# Minibinder designs against a PIN domain protein

The target was a PIN domain-containing protein from Candidatus Gottesmanbacteria: MALYVLDSFALLAFLQKESGSGRVNDLLEKARKKQATVLFSEISLGEVYYILIRALGLEEANVMLAHILALPMTMTPVVRDSVLMAAQYKARGAISYADCFVVALAVAEHATVVTGDREFTAFEKDVDILWIDAP

The starting binder had 81 residues: MSEAKELLEKHYDNGYSSPNAAVSFFFDYIAERRKENGDGDDDSSSSVSLSSLSPEDRKLYIEFLSENVKEIQKEEEEEEQ

The target's site comprised a hydrophobic surface (Phe14, Leu15, Leu28, Leu56, Val63, Met64, Ala70, Leu71, Pro72) and polar neighbors, including Gln16, Lys17, Glu29, Glu60 and His67. The binder met it with its second and third helices and nearby loops. All structures and binding outcomes here were predicted by computer, not measured. Each design changed the running best, at the binder residues named in its heading.

## Leucine in place of Ala21, tyrosine in place of Val23

In the second helix, Ala21 grazed target Asn25 and Val23 rested on target Phe14. Together, the changes seemed highly unfavorable to predicted binding. No reliable bound structure emerged; either larger side chain may have crowded the interface.

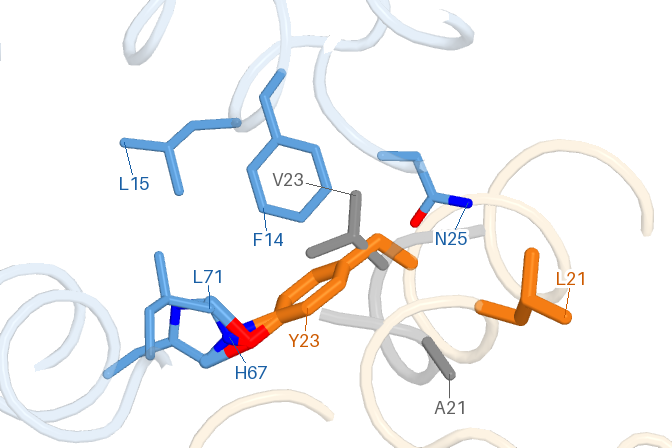
Tyrosine in place of Val23 and leucine in place of Ala21 near target Phe14 and Asn25, with old side chains gray, new ones orange and target residues blue. Each close-up shows one of several predicted models, with close polar atoms joined by dashes; the text follows the consensus of the predictions, so the two can differ.

## Histidine in place of Asn20, phenylalanine in place of Leu65

Asn20 touched target Phe14, Leu28 and Pro72 and hydrogen-bonded to Asn25 and Glu29. Leu65, in the third helix, lay against target Met64 and His67. This binder was a weaker predicted hit than the running best. Phe65 kept the same partners, while His20 lost target Asn25 and Pro72 and reached Arg32, perhaps sitting less snugly.

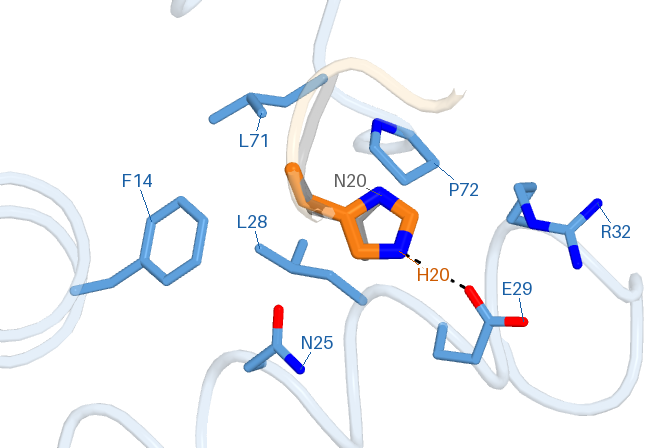
Histidine in place of Asn20, near target Phe14, Glu29 and Arg32.

## Methionine in place of Phe27, tyrosine in place of Leu50

Phe27, in the second helix, leaned on target Lys17. The loop residue Leu50 touched target Gln16, and their backbones shared a hydrogen bond. The variant's affinity was estimated to be lower than that of the running best. Its placement was uncertain, leaving the cause unclear.

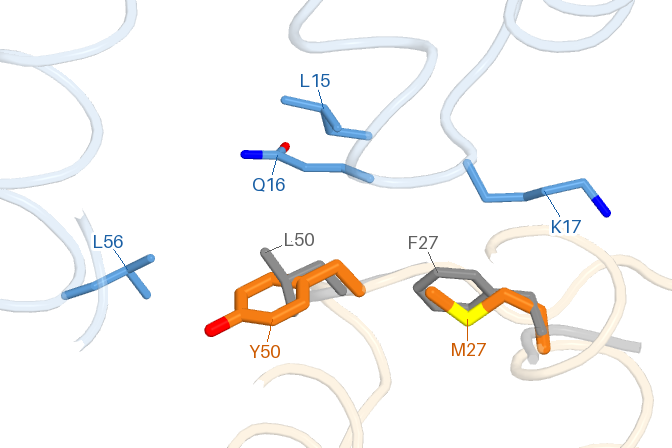
Tyrosine in place of Leu50 and methionine in place of Phe27, near target Gln16 and Lys17.

## Aspartate in place of Asn20, leucine in place of Arg58

Asn20 hydrogen-bonded to target Asn25 and Glu29. Arg58, in the third helix, touched target Leu56 and formed a salt bridge with Glu60. The pair sharply reduced predicted binding, and no dependable complex resulted. Aspartate may have repelled target Glu29, and leucine could not keep the salt bridge.

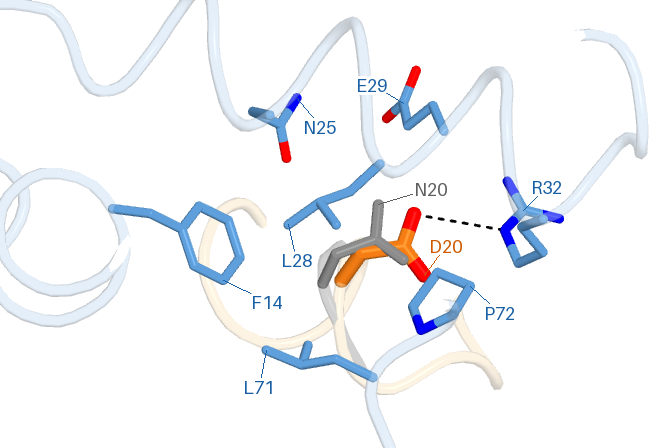
Aspartate in place of Asn20, near target Phe14, Asn25 and Glu29.

## Leucine in place of Val23

Val23 sat against target Phe14. With leucine there, predicted binding suffered. The binder could not be placed with confidence, possibly because the longer side chain lacked room.

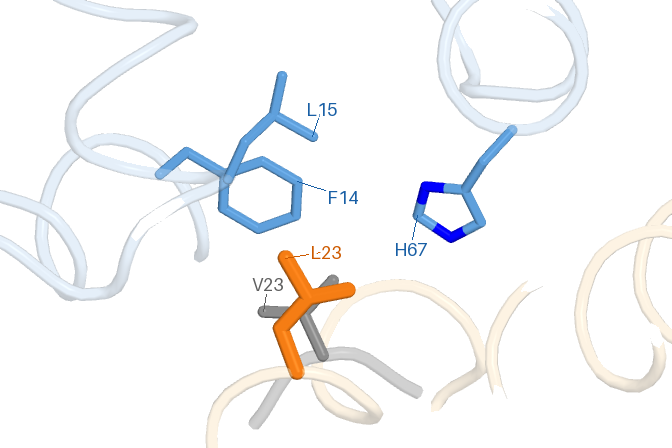
Leucine in place of Val23, near target Phe14, Leu15 and His67.

## Valine in place of Asn20

Asn20 combined two hydrogen bonds with contacts to target Phe14, Leu28 and Pro72. Valine appeared favorable to predicted binding, and this design became the running best. Val20 gave up both hydrogen bonds but kept those three contacts and also rested on target Glu29. A compact nonpolar side chain probably suited this largely hydrophobic patch better than an amide, which is costly to strip of water.

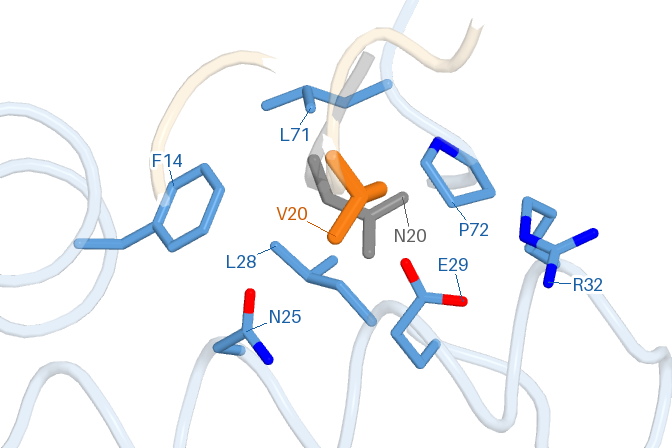
Valine in place of Asn20, near target Phe14, Leu28, Glu29 and Pro72.

## Leucine in place of Val23, arginine in place of Leu65

Val23 touched target Phe14, and Leu65 touched target Met64 and His67. This binder was a far weaker predicted hit, with no trustworthy bound structure. Leu23 had already been unfavorable alone, and a charge beside target Met64 may have added to the cost.

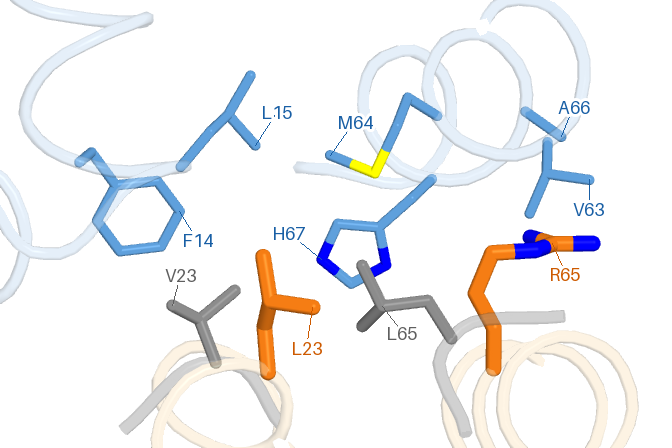
Arginine in place of Leu65 and leucine in place of Val23, near target Phe14, Met64 and His67.

## Glycine in place of Ala22

Ala22 only brushed target His67. The glycine variant's estimated affinity was lower than that of the running best. Gly22 made no lasting contact, although binder Ser24 gained a hydrogen bond to target Asn25 and binder Tyr61 reached target Met64. Glycine's flexibility may have loosened the second helix.

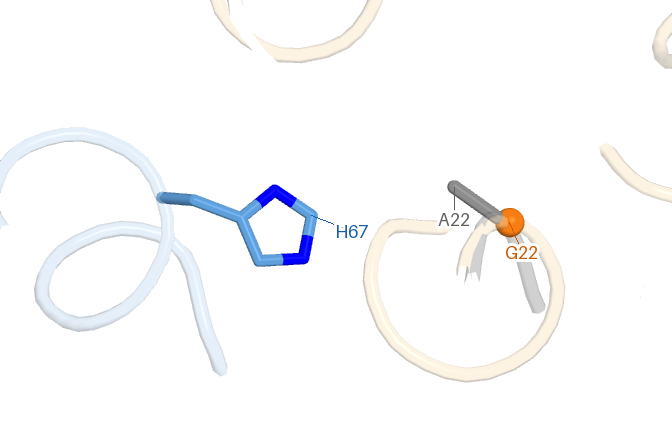
Glycine in place of Ala22, near target His67.

## Glutamine in place of Ser24

Ser24, in the second helix, made slight contact with target Asn25. Glutamine left predicted binding essentially as it was and was not kept. Gln24 hydrogen-bonded to target Lys17, a bond that perhaps offered little over bonding to water.

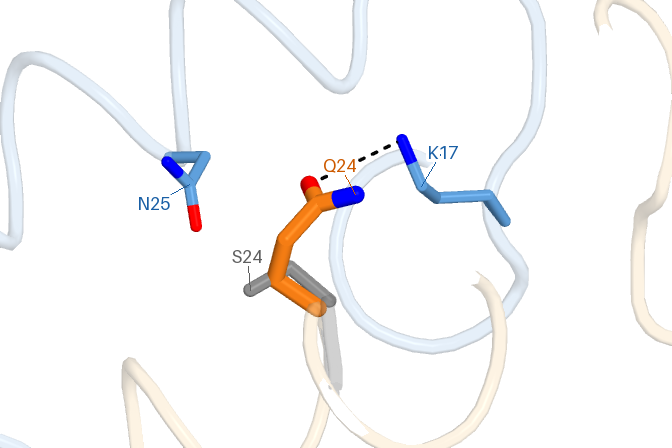
Glutamine in place of Ser24, near target Lys17 and Asn25.

## Threonine in place of Ser49, phenylalanine in place of Leu50

In the binder's loop, Ser49 touched target Lys17 and Leu50 held target Gln16. With both changes, predicted binding improved, making this the running best. The old contacts survived, including the backbone hydrogen bond, while Thr49 added target Glu18 and Phe50 added target Leu56. The broader packing probably helped, though neither change was tested alone.

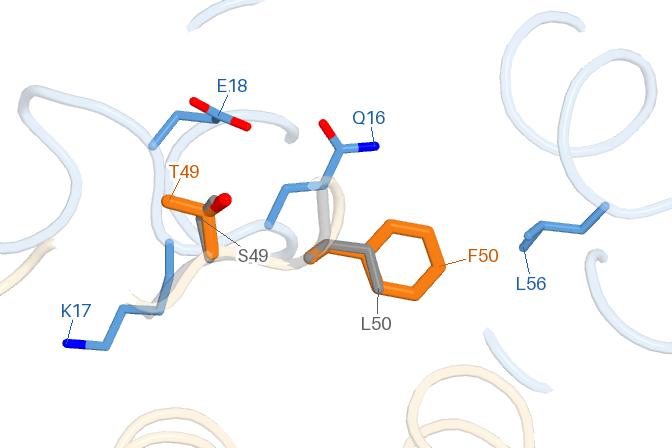
Threonine in place of Ser49 and phenylalanine in place of Leu50, near target Gln16, Lys17, Glu18 and Leu56.

## Phenylalanine in place of Tyr16 and of Ile62

Tyr16, in a loop, had no stable target contact. Ile62, in the third helix, lay against target Glu60, Val63 and Met64. The pair seemed unfavorable to predicted binding. Phe16 stayed clear of the target and Phe62 added target Leu56, but binder Leu65 lost target Met64. The ring at 62 may have displaced its neighbor.

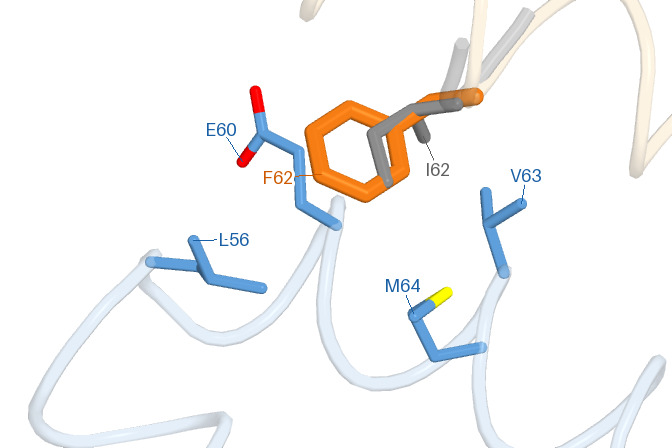
Phenylalanine in place of Ile62, near target Leu56, Glu60, Val63 and Met64.

## Leucine in place of Phe27

Phe27 rested on target Lys17. The leucine binder was a much weaker predicted hit and had no reliable placement. A flat ring may have supported the lysine's long side chain, or the binder's own fold, better than leucine could.

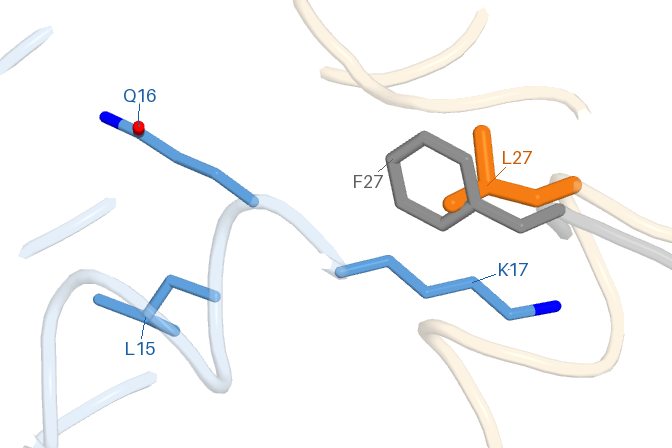
Leucine in place of Phe27, near target Leu15, Gln16 and Lys17.

## Phenylalanine in place of His11, alanine in place of Glu77

Neither His11, in the first helix, nor Glu77, in the third, consistently touched the target. The variant's affinity was estimated to be higher, and it became the running best. Neither new residue engaged the target, and binder Ser66 lost its packing against target Val63, so the contacts did not explain the gain.

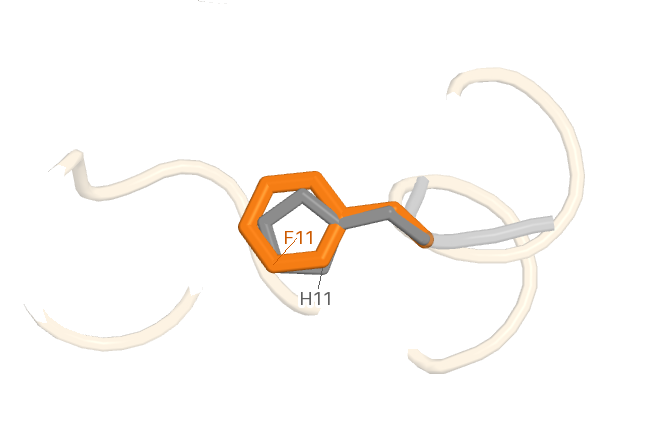
Phenylalanine in place of His11, with no target residue close enough to be drawn.

## Glutamine in place of Ser24 and of Ile72

Ser24 skimmed target Lys17 and Asn25, while Ile72, in the third helix, had no regular partner on the target. The changes did little to predicted binding and were dropped. Gln24 again hydrogen-bonded to target Lys17, and Gln72 stayed unengaged. Packing gains and losses elsewhere may have cancelled.

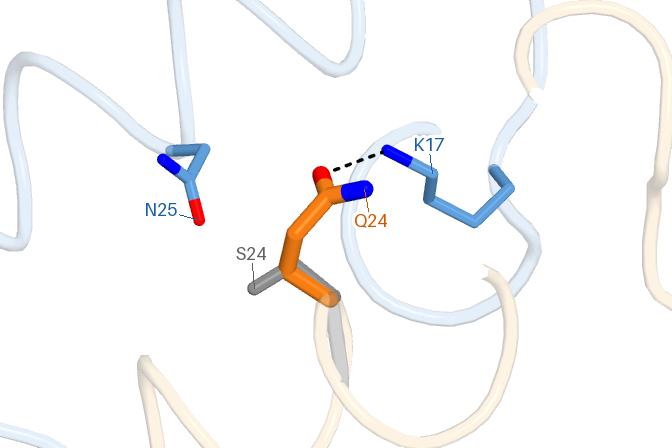
Glutamine in place of Ser24, beside target Lys17 and Asn25.

## Arginine in place of Ser66

Ser66, in the third helix, scarcely reached target Val63. With arginine there, predicted binding was about the same, and the running best stood. Arg66 lay against target Val63 and formed a salt bridge with Glu59, possibly too exposed to water to matter.

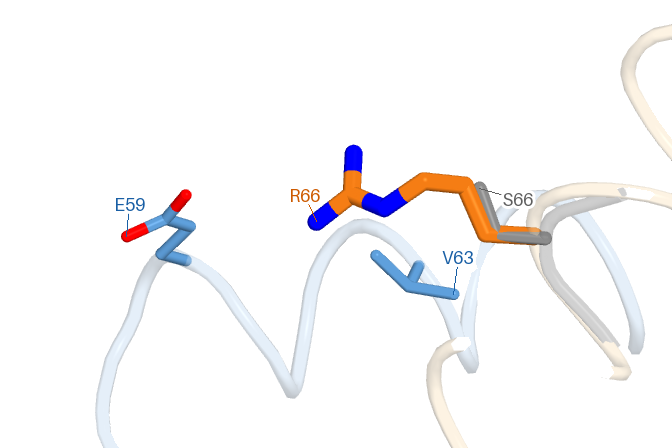
Arginine in place of Ser66, near target Glu59 and Val63.

## Tyrosine in place of Val20 and of Val69

Val20 nestled among target Phe14, Leu28, Glu29 and Pro72. Val69, in the third helix, touched target Ala66 and His67. The tyrosines appeared strongly unfavorable to predicted binding. Tyr20 kept only target Pro72, shifting to Arg32, Ala70 and Leu71, and Tyr69 lost target His67. Binder Pro19 lost its backbone hydrogen bond to target His67 and its packing on Ala70 and Leu71. One or both rings probably pried this region apart.

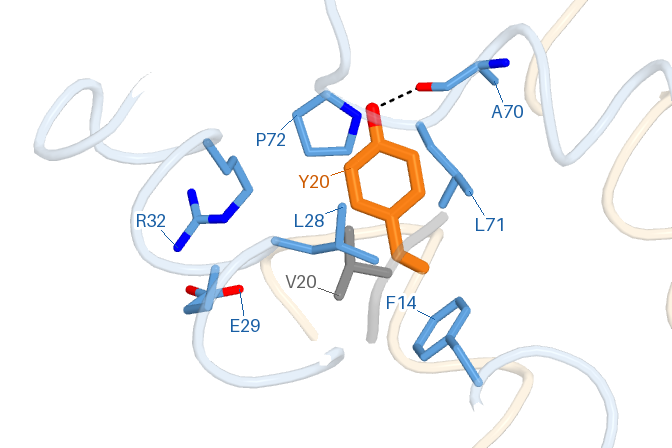
Tyrosine in place of Val20, near target Phe14, Arg32, Ala70, Leu71 and Pro72.

## Leucine in place of Val23

Val23 still touched target Phe14 in the current running best. The leucine binder was a far weaker predicted hit. Leu23 reached target Leu15 and His67 as well, but the extra contacts probably reflected crowding, consistent with the earlier designs at this position.

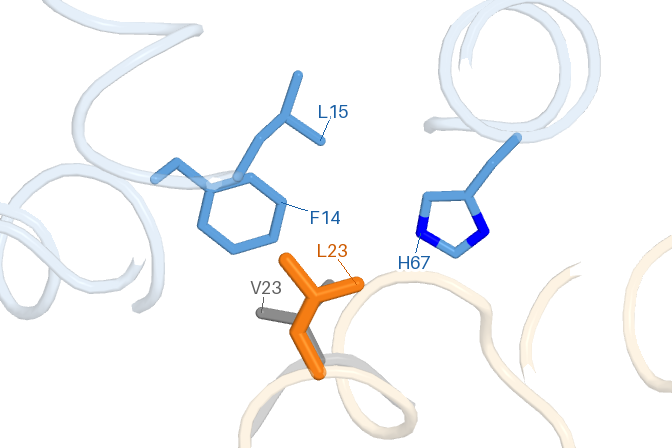
Leucine in place of Val23, beside target Phe14, Leu15 and His67.

## Leucine in place of Phe27, phenylalanine in place of Asn68

Phe27 lay against target Lys17, and Asn68, in the third helix, grazed target His67. Estimated affinity was far below that of the running best. Leu27 still touched target Lys17, Phe68 made no persistent contact, and binder Leu65 lost target Met64. New polar contacts with target Lys17 and Glu18 did not compensate. Since Leu27 alone had been very unfavorable, losing the ring was the likely cause.

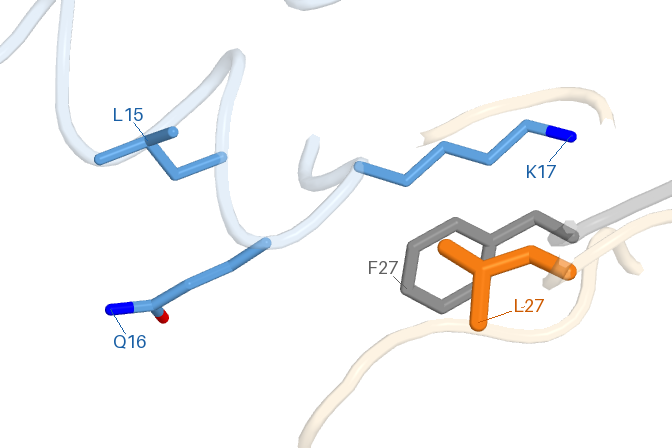
Leucine in place of Phe27, beside target Leu15, Gln16 and Lys17.

## The overall best design

The best design carried Phe11, Val20, Thr49, Phe50 and Ala77. Its interface was modelled with confidence, and its predicted binding was far better than the starting binder's.

Final sequence: MSEAKELLEKFYDNGYSSPVAAVSFFFDYIAERRKENGDGDDDSSSSVTFSSLSPEDRKLYIEFLSENVKEIQKEEAEEEQ

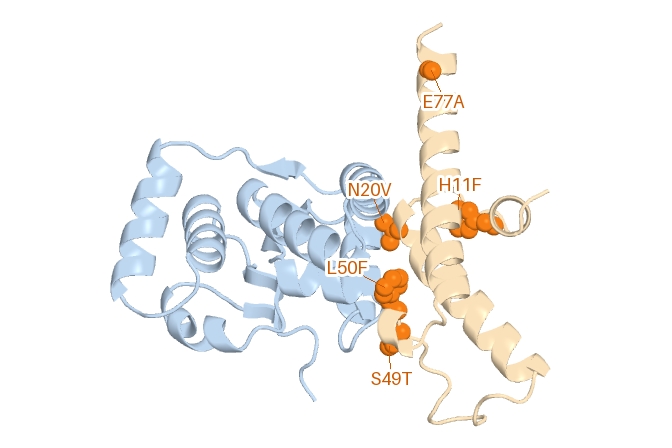
The final complex, with the target pale blue, the binder pale orange and side chains that differ from the start as orange spheres.

## What the target wanted from a binder

The predictions favored compact nonpolar side chains around target Phe14, namely binder Val20 and Val23, with Pro19 beside target His67, Ala70 and Leu71. They also favored an aromatic ring at binder position 27 against target Lys17, and the Thr49 and Phe50 pair along target residues 16 to 18 and Leu56.

On the binder's third helix, Tyr61 hydrogen-bonded to the backbone of target Leu15, while aliphatic Ile62, Leu65 and Val69 covered the target from Glu60 to His67. Rings at these three positions, or arginine at 65, appeared only in paired changes, all predicted to be weaker.

The predictions argued against anything larger than valine at binder position 23, glycine at 22 and leucine at 27. Histidine, aspartate and tyrosine at 20 were also suspect, though never tested alone. Added polar contacts from positions 24 and 66 brought no predicted benefit.